Student: How does this starting design, a 73-residue minibinder, sit on its target, a DUF1877 family protein from Micromonosporaceae?

Target: MGVLYDYFRTGDEEAVAKLMAATDGGPVVREGGSPLVDALDAKGIDPSVVLGKVVSFALDVPWTAGLVGERLVWPDGPGPDPEYEGPWVAALSDRARDALAGVTDDQLPGLADRWSRIEELSHYSDMQPGAMLSVLHEFVGLARRARANAESLYCWICL

Starting design: MTEEERREEIREYVEKIAREFIEEILEEYGLDESDAEELLELKERALDIVDFSDPNGAFKRVRMLLLQYARSR

Predicted complex (target, then binder):
Amino acid sequence: MGVLYDYFRTGDEEAVAKLMAATDGGPVVREGGSPLVDALDAKGIDPSVVLGKVVSFALDVPWTAGLVGERLVWPDGPGPDPEYEGPWVAALSDRARDALAGVTDDQLPGLADRWSRIEELSHYSDMQPGAMLSVLHEFVGLARRARANAESLYCWICL
Amino acid sequence: MTEEERREEIREYVEKIAREFIEEILEEYGLDESDAEELLELKERALDIVDFSDPNGAFKRVRMLLLQYARSR
Repeated sequence: MGVLYDYFRTGDEEAVAKLMAATDGGPVVREGGSPLVDALDAKGIDPSVVLGKVVSFALDVPWTAGLVGERLVWPDGPGPDPEYEGPWVAALSDRARDALAGVTDDQLPGLADRWSRIEELSHYSDMQPGAMLSVLHEFVGLARRARANAESLYCWICL
Repeated sequence: MTEEERREEIREYVEKIAREFIEEILEEYGLDESDAEELLELKERALDIVDFSDPNGAFKRVRMLLLQYARSR
């Protein structure tokens, strides 16, 4: 089973905590019913590595592990436990949000093509390469809406 | 490529990424040598239990463990 990733936009960490309480720890994207938050199911798209690489392409900078600013915001709790498999929520930096929000429609096909060829997707993933354009388009839309509302991007993660 | 060769290639990749995570965390959180030793130990503990046939899951388990440590500091 691959890693689950639900990306969403909301106002702050208090709103994250309320969302986690309302969903009993997620997932954030649920089958059926009204959505609680503007969210994207992006299974297999890790924020620091996979999303970070397309962010690096959009910014025209080298990828680094810290580029998207992944920072643990939920749950509050005990120190590290190697056996805990989630869920977690991480925040992404405003730089990552703005990089994605700034991608133009003309840039999408080229960025998606480069993204589909990264080592993590071309060699180690079962994801269909053709799907990357649609996924990137959804990320750009989510980031634009977050920026328009002065919100951050977050990622719910479960192993 | 054999399945064994593929798993070893993935292991090398995951270890490479994990070291980059540690370097970034030390710099971003302003951590010292004592913390570096703890991060390396946590990485090894995580790598002992990960499934290298799933590289996404492998490096994510390491990443989240290291972030939990960093936040607790």

Tutor: Every structure and outcome here is computed rather than measured. Binder helix 3 lies across target strand residues, including L72, W88 and I157. Helix 1 reaches target V49, W63 and Y124, while helix 2 meets the target's P80–E83 loop. Each new design builds on the best so far, the incumbent.

Student: Binder E28, in helix 1, has no stable target contact. What does E28L do?

Tutor: It ranks lower. The leucine finds no partner either, and two helix 1 contacts with target Y124 disappear, but the cause is unclear.

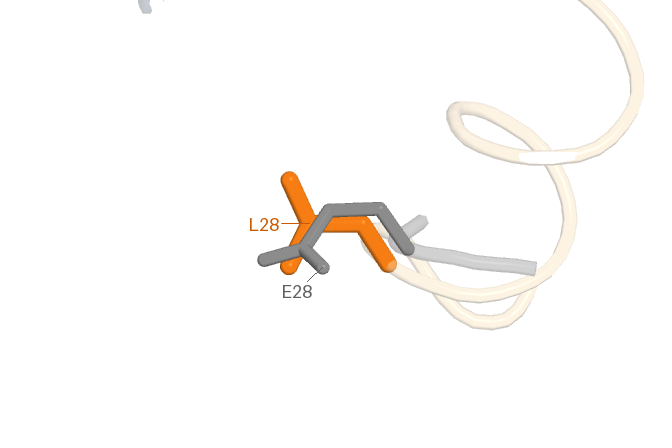
E28L, with the old side chain gray and the new orange; target residues, blue in other close-ups, are too distant to draw. In every panel, a dashed line is a polar contact in that particular model; some don't hold up in repeat predictions, and the text doesn't count them.

Student: And E24T, where helix 1 rests against target A65 and G66?

Tutor: It is predicted to be harmless, with no gain. Threonine keeps both contacts, so the charge seems dispensable.

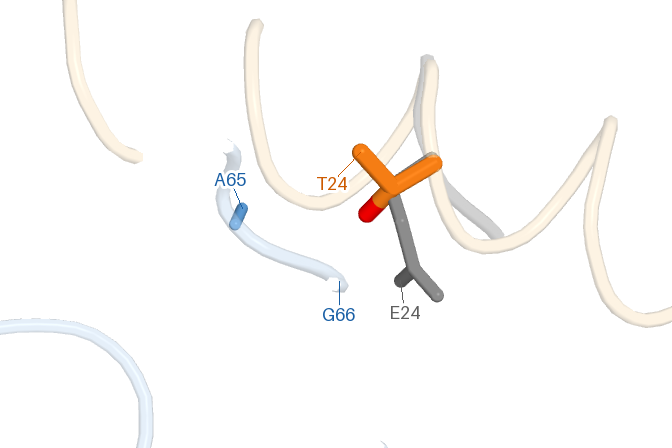
E24T beside target A65 and G66.

Student: What about R61Y, Y69V and R71F in helix 3? Binder R61 forms a salt bridge with target E85 and a hydrogen bond to the backbone of target P82. Binder Y69 touches target P80, and binder R71 contacts target L72 and P75.

Tutor: The design underperforms badly in silico, with no reliable pose. Aromatic rings cannot reproduce the arginines' polar bonding, which may matter, but no swap can be blamed individually.

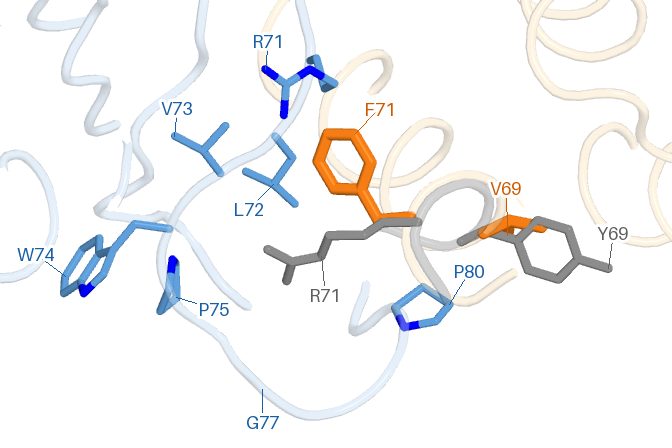
R71F and Y69V overlaid on the incumbent's pose, near target L72, P75 and P80.

Student: How do R6N, E9M and I49V fare? In helix 1, R6 bonds to the backbone of target H123 and E9 grazes target Y124. In helix 2, I49 meets target P82 and E83.

Tutor: The modelled interaction gets weaker. None of the replacements holds a steady contact, so lost reach at the edges may contribute.

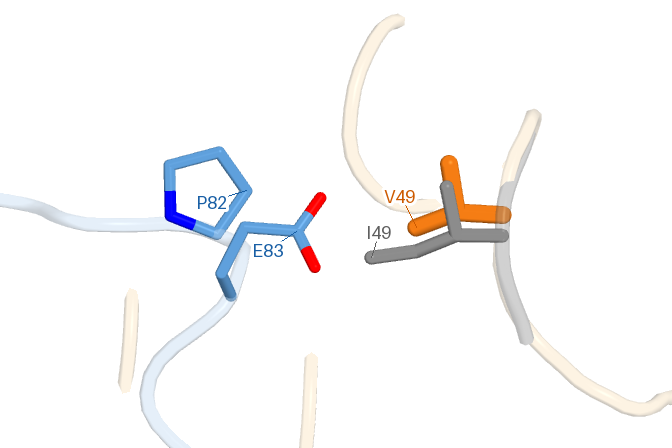
I49V near target P82 and E83.

Student: Helix 3's L67 leans on target E70. What happens with L67Y?

Tutor: It is predicted to be very harmful. Tyrosine keeps that contact and adds a backbone hydrogen bond, but contacts with target Y124 and P82 are lost elsewhere. Perhaps the rigid ring disturbs how the helices sit.

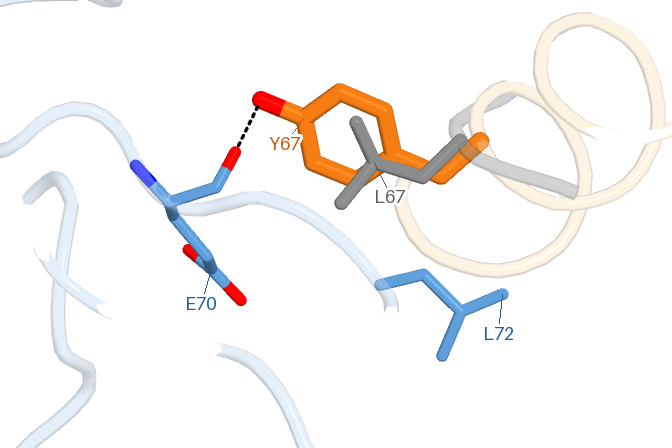
L67Y beside target E70 and L72.

Student: And N56D, where helix 3 brushes target V3 and G44?

Tutor: It ranks about level. Aspartate hydrogen-bonds to target Y5 and the V3 backbone, but the cost of stripping water from its charge may offset this.

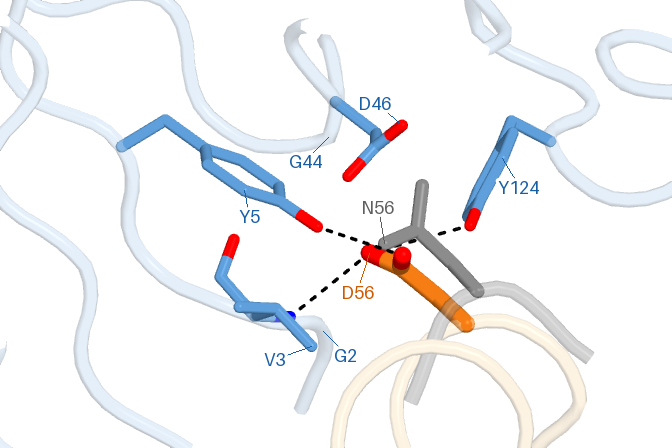
N56D among target V3, Y5 and Y124.

Student: Helix 3's M64 nestles against target W88 and I157. What about M64Q?

Tutor: It ranks far lower, and no dependable pose emerges. Glutamine is similar in size but polar, suggesting that this patch needs a hydrophobic partner.

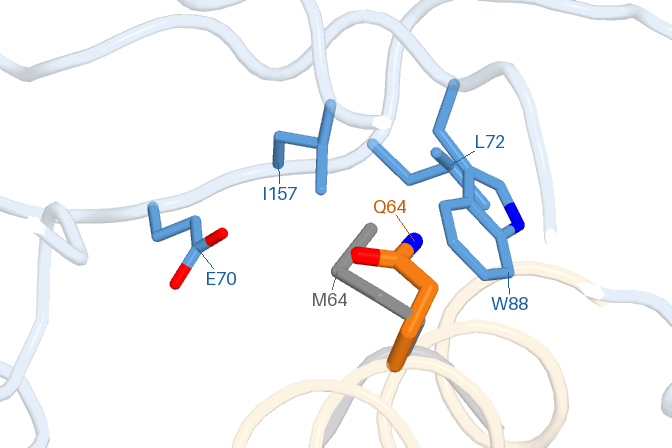
M64Q overlaid on the incumbent's pose, near target W88 and I157.

Student: Helix 3's F59 lies against target D46 and V49. What about F59R?

Tutor: This design is predicted to bind more tightly and replaces the start as the incumbent. Arginine forms a salt bridge with target D46 while still touching V49. Its charged tip and hydrocarbon stem probably suit this mixed surface.

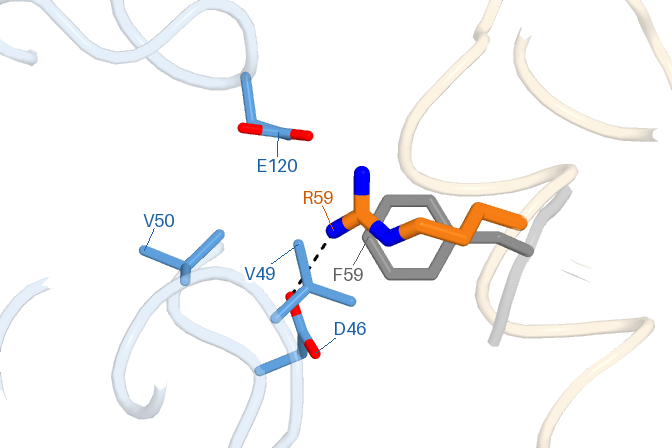
F59R near target D46, V49 and E120.

Student: Binder E9 has no steady partner in this incumbent. Does E9Y change anything?

Tutor: The ranking holds steady. Tyrosine hydrogen-bonds to target E119, but water may compete for such a peripheral bond.

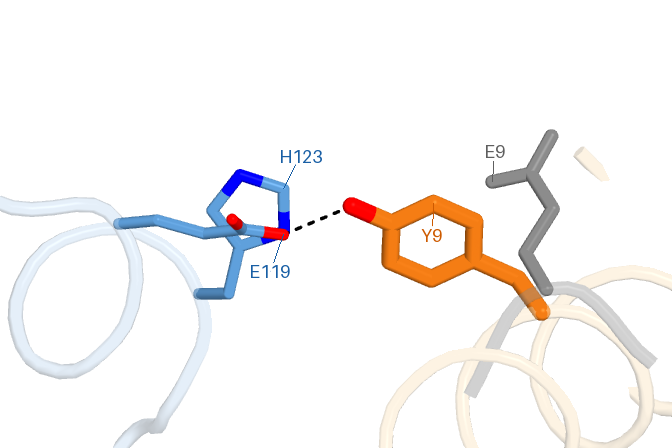
E9Y near target E119 and H123.

Student: And I17L, where helix 1 touches target V49 and W63?

Tutor: It looks neutral in silico. Leucine retains only the tryptophan contact, suggesting some freedom in hydrophobic shape.

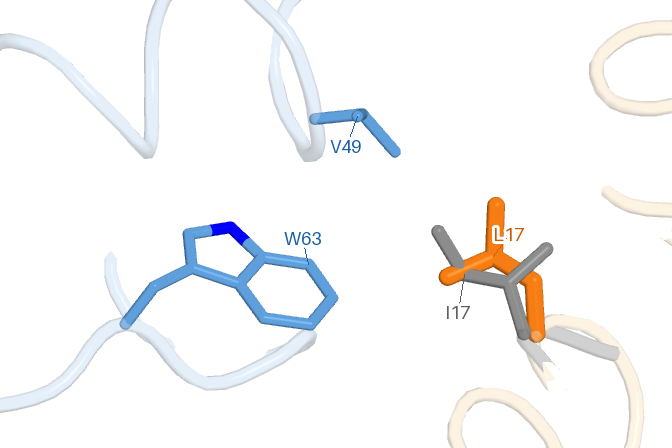
I17L beside target V49 and W63.

Student: What of Y13H, D54R and Y69F? Helix 1's Y13 touches target E119 and hydrogen-bonds to target E120. Binder loop residue D54 skims target M1 and Y124, and binder Y69 meets target P80.

Tutor: The design is predicted to bind much more weakly. Histidine scarcely reaches the glutamates, the new arginine finds no stable partner, and phenylalanine keeps the proline contact. Binder R59 also loses its salt bridge. Removing binder Y13 is a plausible cause, though that swap is not isolated.

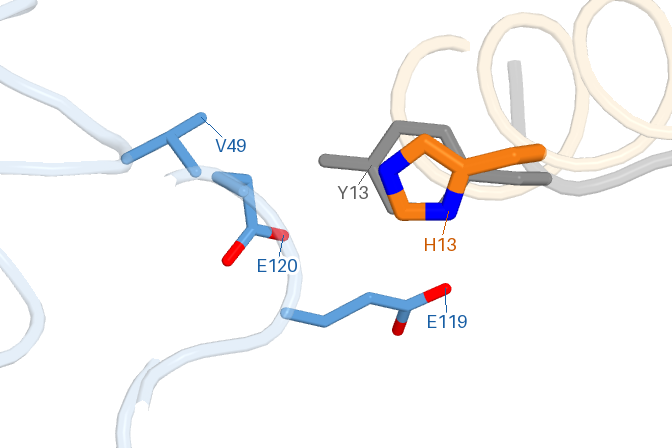
Y13H near target E119 and E120.

Student: How about E20S, Q68F and S72Q? Helix 1's E20 grazes target W63 and A65. In helix 3, Q68 contacts target P80 and W88, and S72 brushes target G79 and P80.

Tutor: Together they are predicted to be harmless, and the incumbent stays. Serine touches target W63, glutamine remains marginal, and phenylalanine spreads over target L72, W88 and the P75–P80 loop. A wider footprint need not rank higher.

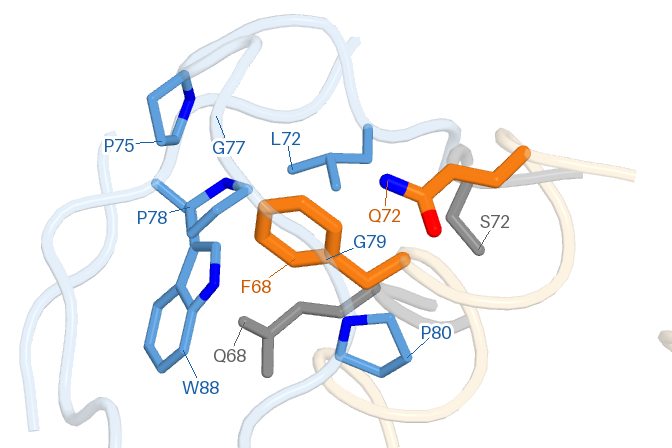
Q68F and S72Q near target L72, P80 and W88.

Student: Helix 3's K60 touches target V3, Y5, D46, I157 and L159, and forms a salt bridge with target E70. What does K60T do?

Tutor: The modelled interaction is about as strong. Threonine loses the bridge but touches target V3 and L159 and hydrogen-bonds to target Y5. New helix 1 contacts may compensate.

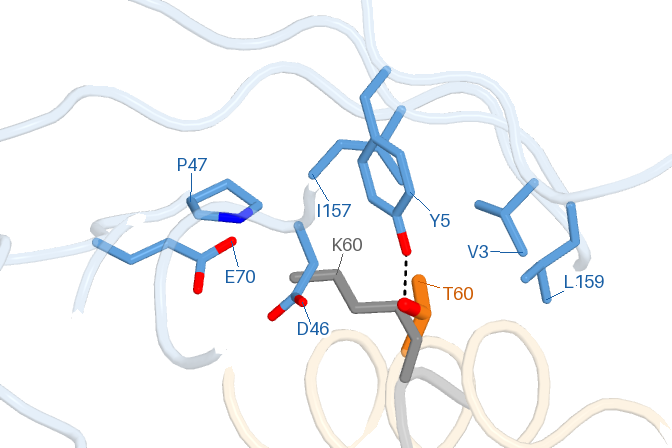
K60T among target V3, Y5, E70 and L159.

Student: And K60A, replacing that same lysine?

Tutor: Again the ranking is level, so lysine stays. Alanine touches only target V3, while helix 1 regains contacts with target Y124. The lysine seems replaceable despite its many partners.

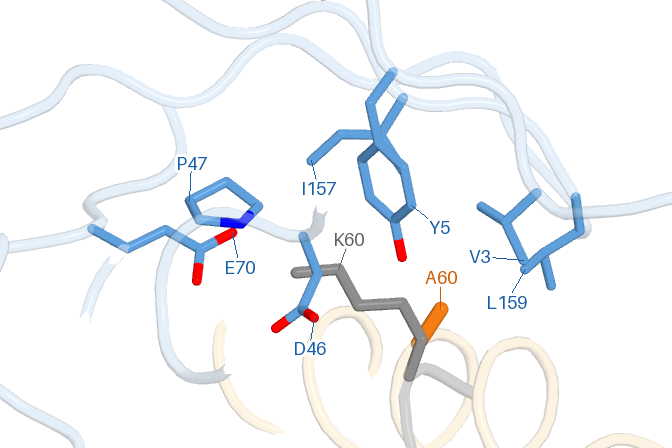
K60A among target V3, Y5, E70 and L159.

Student: What about E20Q, P55L and L65V? Binder E20 skims target W63 and A65. In helix 3, P55 now lacks a steady contact, and L65 rests on target P80, D81 and P82.

Tutor: This design outperforms the incumbent in silico and takes its place. Glutamine remains marginal, leucine reaches target Y124, and valine keeps all three loop contacts. Binder R59 now touches target D46 without a salt bridge. Leucine's hydrophobic contact with the ring may help, but the credit belongs to the set.

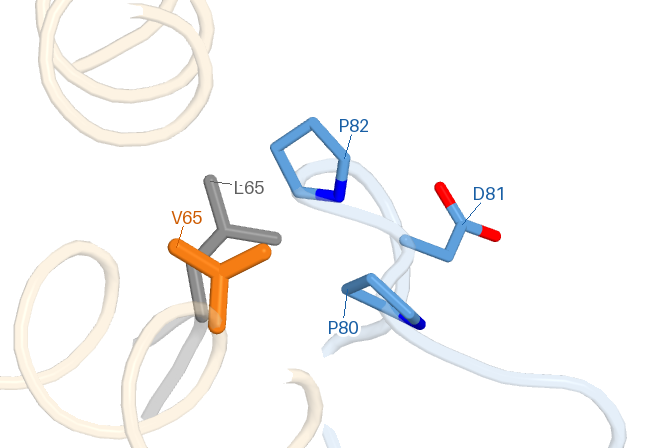
L65V beside target P80, D81 and P82.

Student: Binder L67 now touches target E70 and L72. How does L67M fare?

Tutor: It ranks about the same and is not kept. Methionine holds both contacts and adds target R71. Its flexible chain may fit where tyrosine's ring does not.

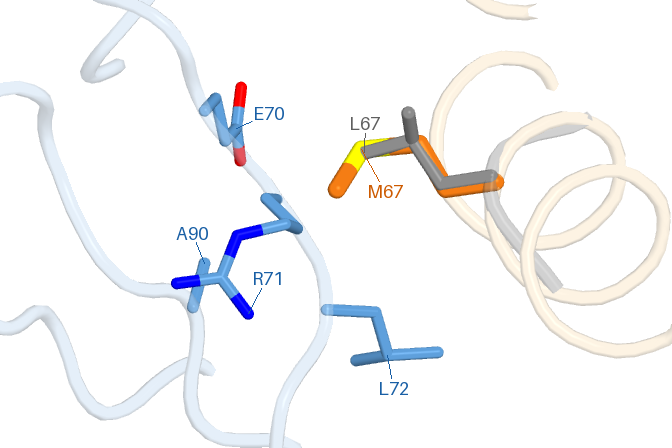
L67M beside target E70, R71 and L72.

Student: Which design is best overall?

Tutor: The one carrying E20Q, P55L, F59R and L65V, which ranks far higher than the start and has a confidently predicted interface.

Final design: MTEEERREEIREYVEKIARQFIEEILEEYGLDESDAEELLELKERALDIVDFSDLNGARKRVRMVLLQYARSR

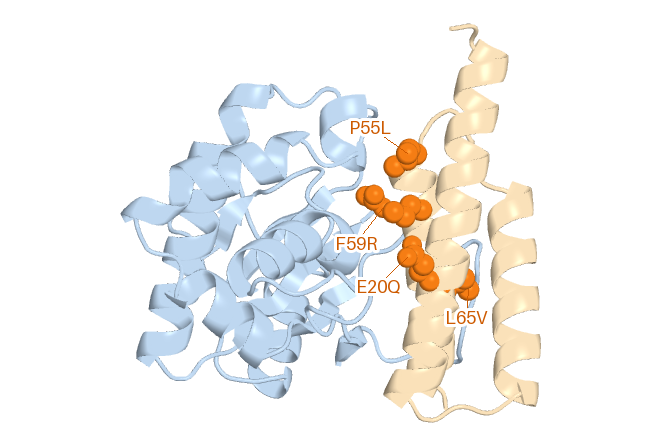
The final complex, with the target pale blue, the binder pale orange and the side chains that differ from the start as orange spheres.

Student: So what does this target want from a binder?

Tutor: The predictions favor an interface centred on helix 3. Single swaps support hydrophobic methionine at binder position 64, against target W88 and I157; arginine at 59, beside target D46 and V49; and leucine or methionine at 67.

Grouped swaps give less certain support for binder L55 against target Y124, binder V65 on the target's P80–P82 loop, and keeping binder Y13, R61 and R71 for polar bonds to acidic side chains and backbone. Binder positions 17, 24, 56 and 60 tolerate the alternatives tried.

The predictions argue against polar glutamine at binder position 64, bulky tyrosine at 67, leucine at 28, and the combinations that strip contacts from the interface's edges.